Student: The target is a putative ThiamineS protein from Desulfovibrionaceae.

Target sequence: MKIKVICFGHLGVYLSEGIFLEIPEGSSAGDLPACLGFEPEKVAMYFIGEARVEFDHPLTEGDVVKMFPPITGG

Starting nanobody: ELQLVESGGGLVQAGGSLTVSCAASGFTSGIEAMGWSRQAPGKERELVAMITRGGIKIYADTVEGRFTISRDNAKNTLYLQMNSLKPEDTAMYYCVAGRRVDVNPDREDDNYWGQGTQVTVSG

Backbone model:
Amino acid sequence: MKIKVICFGHLGVYLSEGIFLEIPEGSSAGDLPACLGFEPEKVAMYFIGEARVEFDHPLTEGDVVKMFPPITGG
Amino acid sequence: ELQLVESGGGLVQAGGSLTVSCAASGFTSGIEAMGWSRQAPGKERELVAMITRGGIKIYADTVEGRFTISRDNAKNTLYLQMNSLKPEDTAMYYCVAGRRVDVNPDREDDNYWGQGTQVTVSG
């Protein structure tokens, strides 16, 4: 299944323009950091659209997932 | 030592298609991802596509829907099928292999690079 990932803040070093992933069916939001080669602990929040989702939220074809680091970054 | 040899570059008209290949030889132990980076004249290198050992395919936004990465594990060969080519796709295309999954090819610690193959899209 294909999804788009957009990383913000320090996460954006890897994904400055957003990228598309082909991932296994049944993947969840929390699987994305490992697919992209970084620790899940670097992500504080996941969003699909304007809704925050939990790390175990199932992904579906065409989802656009935004990943945010801890807000206190700096 | 791991060696990467690209082939299949050339001149193609806008809207056309081209496949580039990367033959890997030598030790591939510990390689976690392989992919394609490109550099146009006067520009910085940019990720085009990457495939991980686990089969996860990653595409830059600029090529999604037009390019397809694939790997033949029996031949240790990586492919990039490029469709709907545009003049802005003109670049030197480099095969890259890394010991980590790293979508930023500008980080060069543990990465192996080929010499590149030129793709020129006239339009």

Tutor: All structures and binding outcomes here are computed predictions, not measurements.

Student: The first design mutates the binder's CDR3 with G98→Q + V101→F. G98 has no stable contact, while V101 rests against target L36 and G37. What happens?

Tutor: Predicted binding is improved, and this becomes the baseline. F101 also reaches target C35, and binder V103 gains packing and a backbone hydrogen bond with target L36. Q98 makes no lasting contact, so the larger ring is the likelier cause, though neither mutation is tested alone.

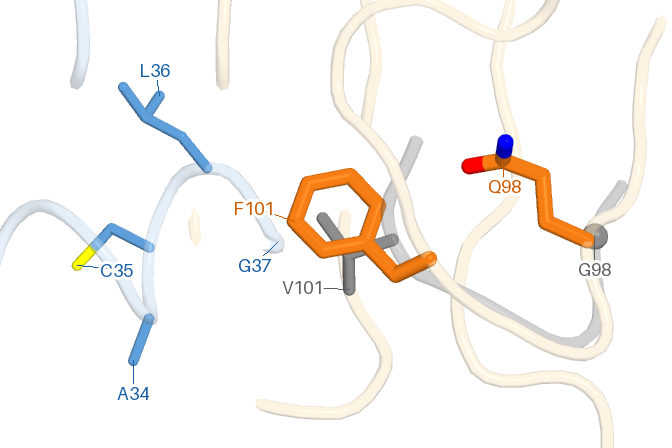
G98→Q + V101→F with target C35, L36 and G37; old side chains are gray, new ones orange and target residues blue. Each close-up shows one of several predicted models, with close polar atoms joined by dashes; only those that persist from model to model count as bonds in the text.

Student: What about Y59→V + D106→L? Y59, in CDR2, pairs its backbone with target F20, and D106 has no regular partner.

Tutor: It comes out ahead in the prediction, so both mutations carry forward. V59 keeps the backbone bond, and L106 meets target Y14. Covering that aromatic ring with a nonpolar side chain may explain the gain.

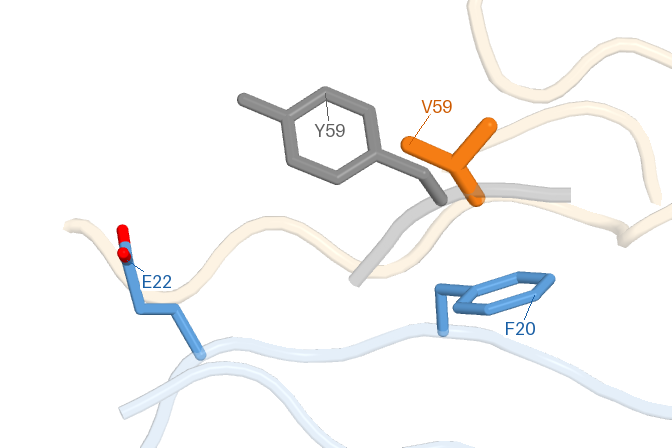
Y59→V beside target F20 and E22.

Student: Next is I56→L + I58→R + F101→N + R107→Q. I58 touches target I19 and F101 covers target C35 to G37; the other two currently lack stable contacts.

Tutor: Predicted binding is sharply reduced, with no reliable placement of the binder. Polar groups replacing two hydrophobic contacts could be responsible, but the four effects cannot be separated.

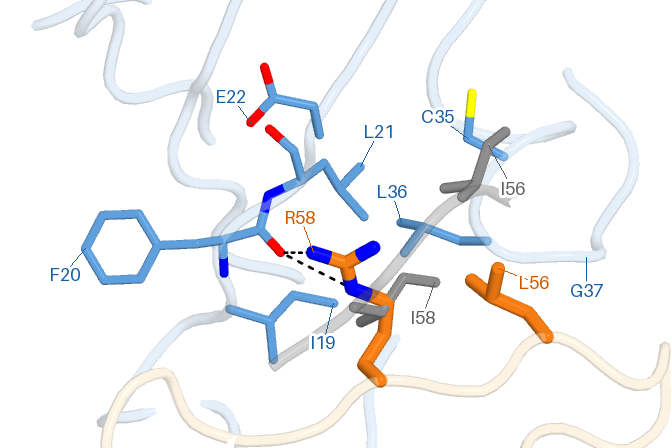
I56→L + I58→R near target I19, L21 and C35.

Student: And F101→V + D102→P? F101 lies over target C35 to G37, while D102 only grazes target L36 to F38.

Tutor: This underperforms badly in silico, and no dependable complex emerges. Valine offers less surface than the ring, and proline may distort the loop.

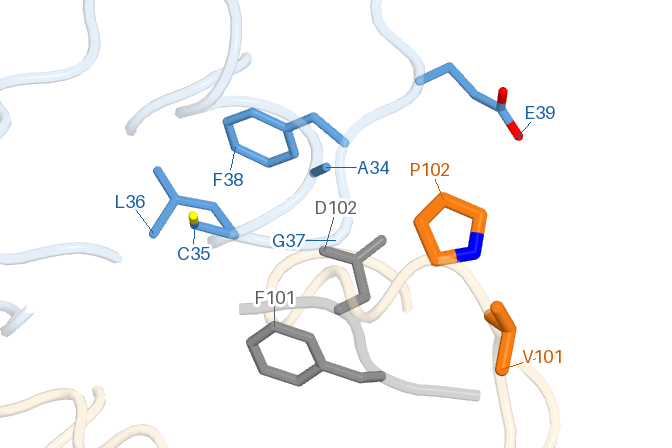
F101→V + D102→P, overlaid on the earlier design's pose, near target C35 to F38.

Student: Suppose it is F101→V + V103→I. Alongside the same F101 contacts, V103 nestles among target L15, L36 and F38, bonding to the L36 backbone.

Tutor: That falls far behind in the prediction. V101 loses target C35, whereas I103 keeps valine's contacts, and some new ones even appear elsewhere. The missing ring is the more plausible cause.

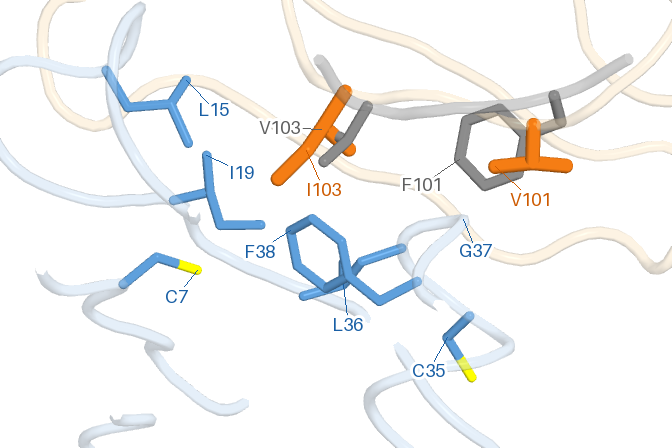
F101→V + V103→I with target L15, C35, L36 and F38.

Student: How does V59→Y + P105→I + L106→F + E108→N fare? V59 bonds to the backbone of target F20, L106 touches target Y14, and neither P105 nor E108 has a consistent partner.

Tutor: It is expected to enhance affinity and becomes the baseline. Y59 keeps the bond and leans on target E22, while F106 puts a ring against target Y14. Binder I56 gains target I23, and binder K57 gains packing and a backbone bond with E22. I105 and N108 stay uninvolved. A better seated CDR2 and the aromatic pairing may both contribute.

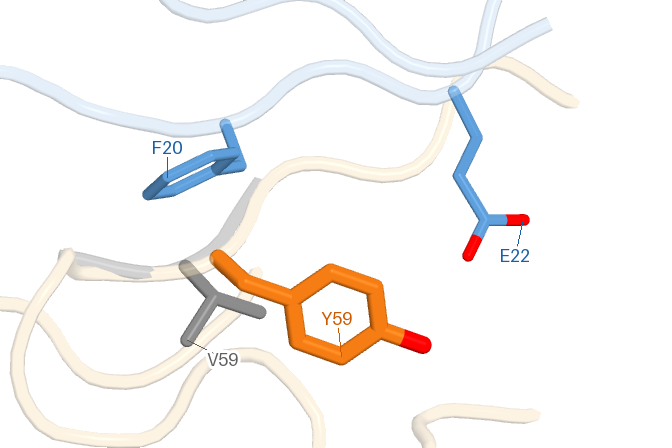
V59→Y beside target F20 and E22.

Student: Now take K57→W + I58→T + V103→M + R107→Y. On the target, K57 holds E22, I58 touches I19, V103 sits among L15, L36 and F38, and R107 now bonds to the H10 backbone.

Tutor: Predicted binding is greatly reduced, and the binder's position becomes uncertain. Methionine might crowd valine's site, or threonine weaken a nonpolar contact, but no single mutation can be blamed.

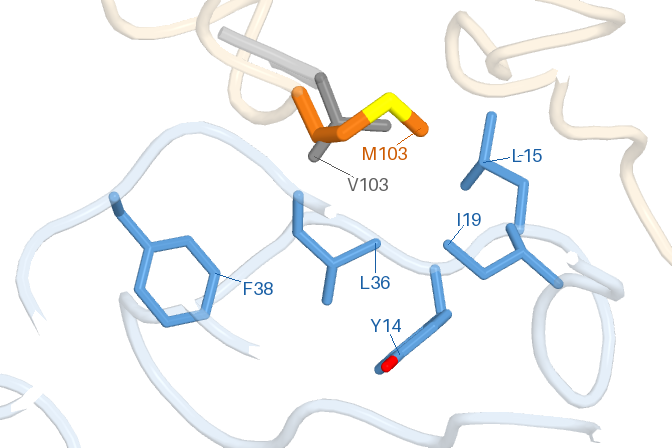
V103→M among target L15, L36 and F38.

Student: What of I56→Y + K57→M? I56 lies against target I23 and C35, and K57 both packs and pairs backbones with target E22.

Tutor: It underperforms by a wide margin in silico. Y56 retains only C35, and M57 only the backbone bond. Tyrosine may be too bulky here, although methionine could share the cost.

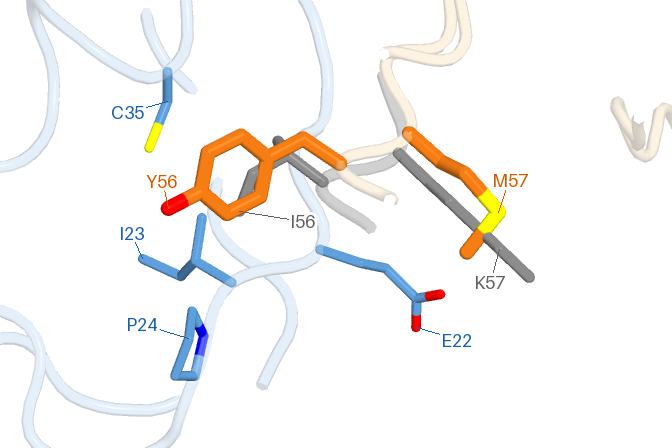
I56→Y + K57→M near target E22, I23 and C35.

Student: In N104→H + R107→N, the old residues hydrogen bond to the target backbone, at L11 and H10 respectively. What follows?

Tutor: The pair is expected to reduce affinity. H104 keeps its bond and adds packing with target L11 and F38, but N107 loses H10, perhaps being too short. Contacts also shift elsewhere, growing around target Y14 and thinning at E22 and I23.

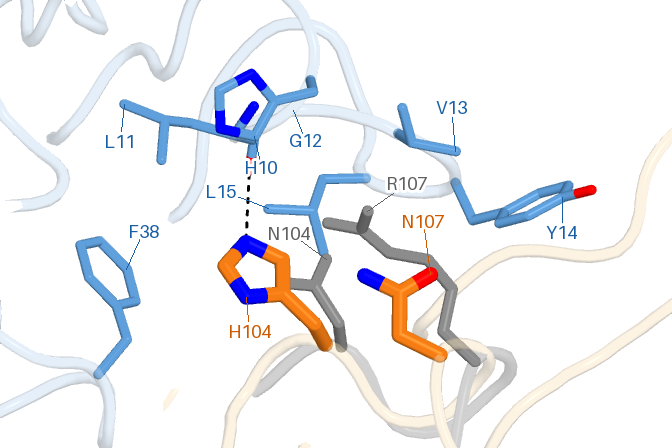
N104→H + R107→N with target H10, L11 and F38.

Student: Then V103→P + F106→L? V103 contacts target L15, L36 and F38, and F106 meets target Y14.

Tutor: Predicted binding drops steeply. P103 touches only L36 and loses the backbone bond, consistent with proline having no amide hydrogen. L106 disengages, and the bonds to target H10 and L11 vanish. Since leucine at 106 served in an earlier baseline, proline is the stronger suspect.

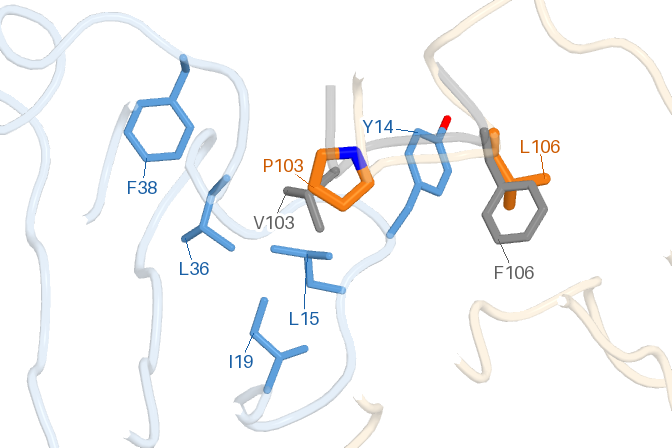
V103→P + F106→L near target Y14, L15 and L36.

Student: How about D102→G + R107→S? D102 brushes target L36 to F38, and R107 bonds to target H10.

Tutor: It comes out behind in the prediction. G102 still skims the surface, but S107 loses H10, and the contacts with target L11 and I23 go too. Serine probably lacks arginine's reach, and glycine may loosen the loop.

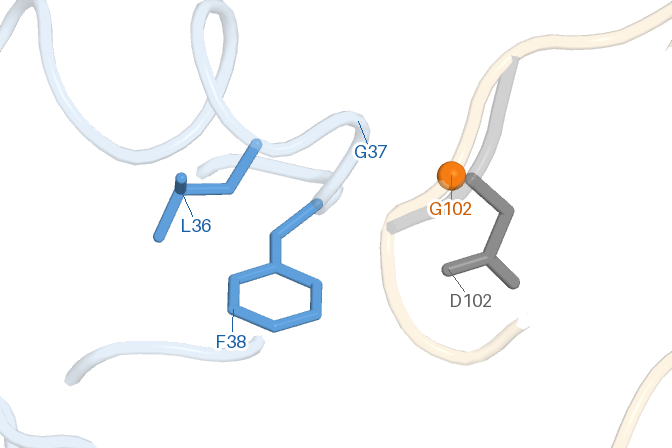
D102→G beside target L36, G37 and F38.

Student: What does K57→H + N104→I do? K57 engages target E22, and N104 bonds to the backbone of target L11.

Tutor: Predicted binding is reduced. H57 preserves lysine's contacts. I104 trades its bond for packing against target L15 and F38, and binder R107 lets go of target H10. The added nonpolar contact apparently cannot replace those hydrogen bonds.

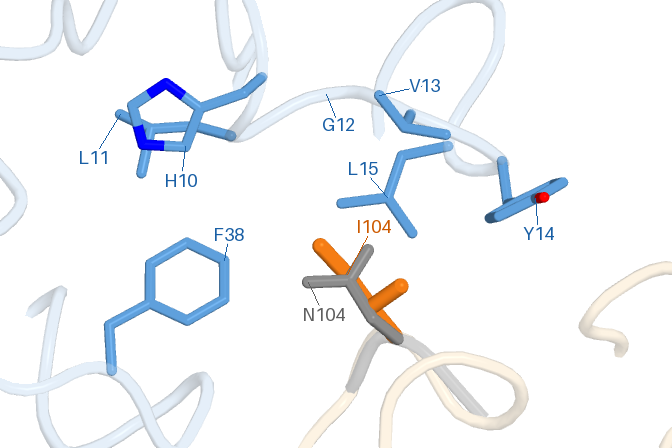
N104→I with target L11, L15 and F38.

Student: Consider I56→D + Y59→L + I105→V + F106→L. On the target, I56 touches I23 and C35, Y59 engages F20 and E22, and F106 meets Y14; I105 has no stable partner.

Tutor: A large loss of affinity is expected. D56 gives up both contacts and merely grazes target E22. L59 keeps only its backbone bond, while L106 still reaches Y14. Putting a negative charge beside a hydrophobic patch and a glutamate probably contributes.

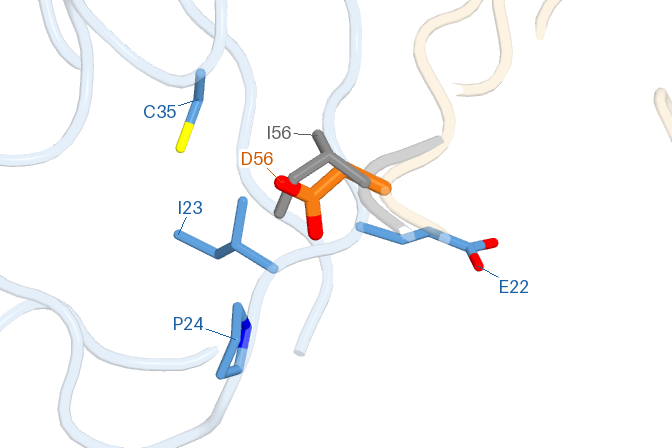
I56→D near target E22, I23 and C35.

Student: And Q98→G + F101→V + D102→S + N108→E? F101 covers target C35 to G37, D102 skims the surface beside it, and the others make no lasting contact.

Tutor: This lands far behind in the prediction. V101 and S102 make only glancing contacts, and binder N104 and R107 exchange their hydrogen bonds for packing against target Y14. That again suggests the ring helps seat CDR3.

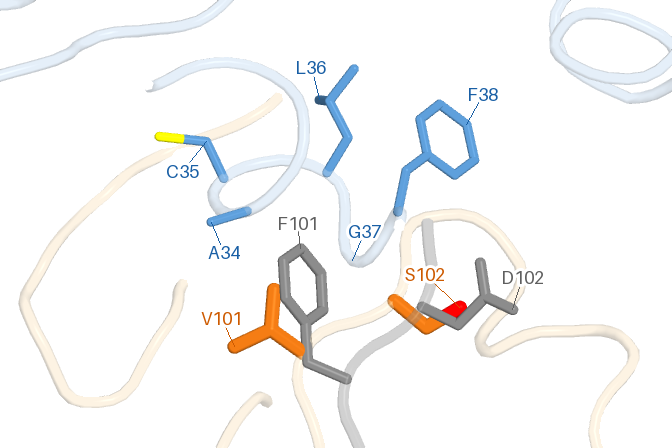
F101→V + D102→S along target A34 to F38.

Student: What happens with I58→T + F101→R + N104→P + I105→R? The first three contact target I19, C35 to G37, and L11 respectively, while I105 is unengaged.

Tutor: It underperforms severely in silico, leaving no trustworthy arrangement to inspect. Removing two hydrophobic contacts and a hydrogen bond donor together may be too disruptive.

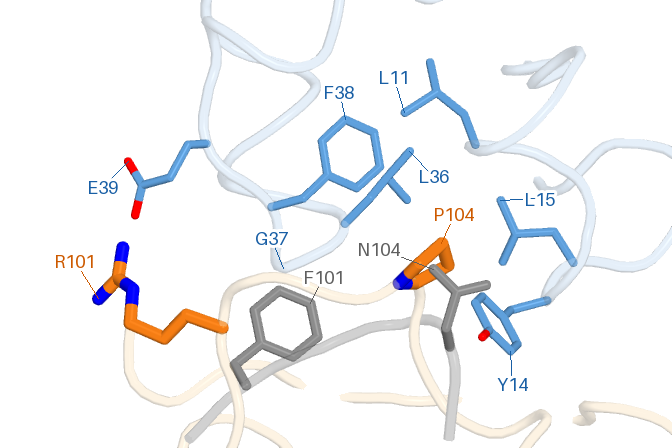
F101→R + N104→P near target L11, L36 and G37.

Student: How does V103→I + I105→N compare? V103 sits among target L15, L36 and F38, and I105 has no regular contact.

Tutor: Predicted binding is essentially unchanged, so the baseline stays. I103 keeps L15, L36 and the backbone bond. Its F38 contact lapses, binder F101 loses target C35, and binder R107 moves from target H10 to Y14. The contacts don't explain why this costs so little, but tolerance of isoleucine points to F101→V as the problem in their earlier pairing.

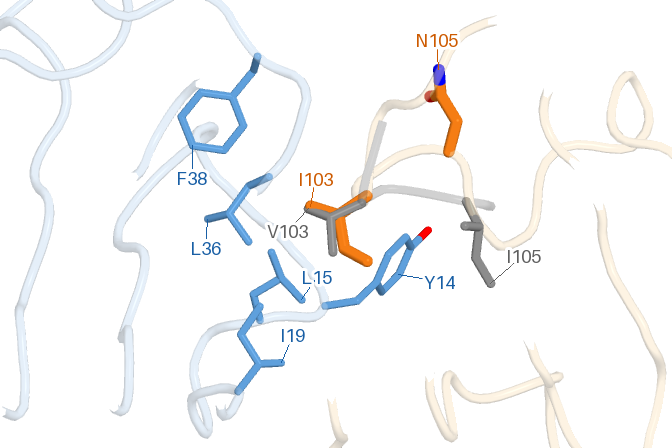
V103→I + I105→N with target Y14, L15, L36 and F38.

Student: What about I56→P + I58→F? I56 rests on target I23 and C35, and I58 on target I19.

Tutor: Predicted binding is much reduced. F58 spreads onto target L21, C35 and L36, but P56 loses its contacts and binder K57 releases target E22. Proline or the bulky ring may disturb the backbone pairing.

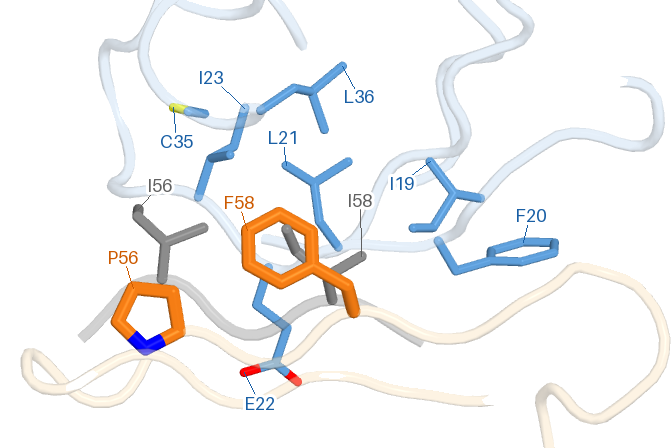
I56→P + I58→F near target I19, L21, I23 and C35.

Student: And I56→V + K57→Y, where I56 touches target I23 and C35, and K57 holds target E22?

Tutor: It comes out about level in the prediction and is not carried forward. V56 keeps C35, and Y57 keeps both interactions with E22. A compact hydrophobic residue at 56 seems sufficient, even without touching I23.

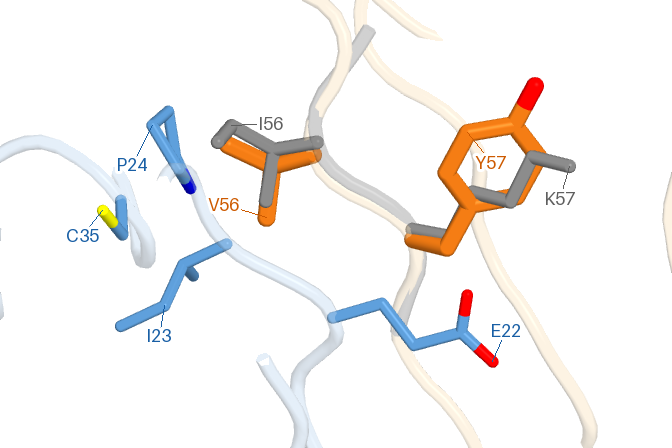
I56→V + K57→Y beside target E22, I23 and C35.

Student: Which design is best overall?

Tutor: The sixth, which differs from the start by G98→Q + V101→F + P105→I + D106→F + E108→N. It far outperforms the start in silico, though its modelled interface is only moderately confident.

Its sequence: ELQLVESGGGLVQAGGSLTVSCAASGFTSGIEAMGWSRQAPGKERELVAMITRGGIKIYADTVEGRFTISRDNAKNTLYLQMNSLKPEDTAMYYCVAQRRFDVNIFRNDDNYWGQGTQVTVSG

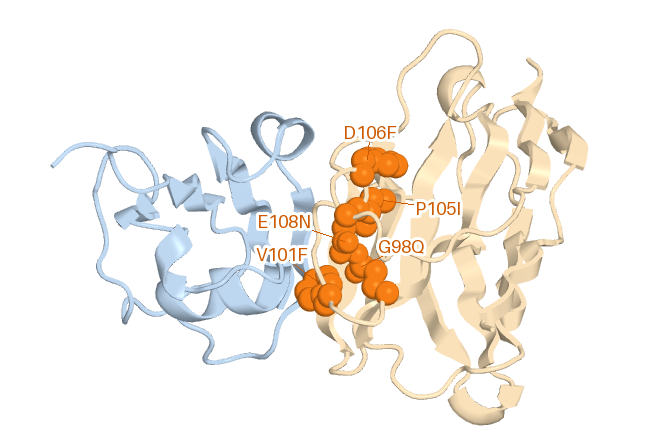
The final complex, with the target pale blue, the binder pale orange and side chains that differ from the start as orange spheres.

Student: So what does this target want from a binder?

Tutor: The predictions favor a CDR2 that pairs backbones with target F20 and E22 through positions 59 and 57, with compact hydrophobic residues at 56 and 58. The side chain at 57 can vary. Binder D61 and E64 form salt bridges with target K4 and K2, though no mutation tests them.

In CDR3, they favor phenylalanine at 101 over target C35 to G37, valine or isoleucine at 103 against target L15 and L36, and a hydrophobic residue at 106 on target Y14. Asparagine at 104 and arginine at 107 supply hydrogen bonds to the target's H10 and L11 backbone.

They disfavor shrinking 101, polar residues at 58 or 101, aspartate or tyrosine at 56, and proline at 56 or 102 to 104. Because every design combines mutations, each preference remains an inference.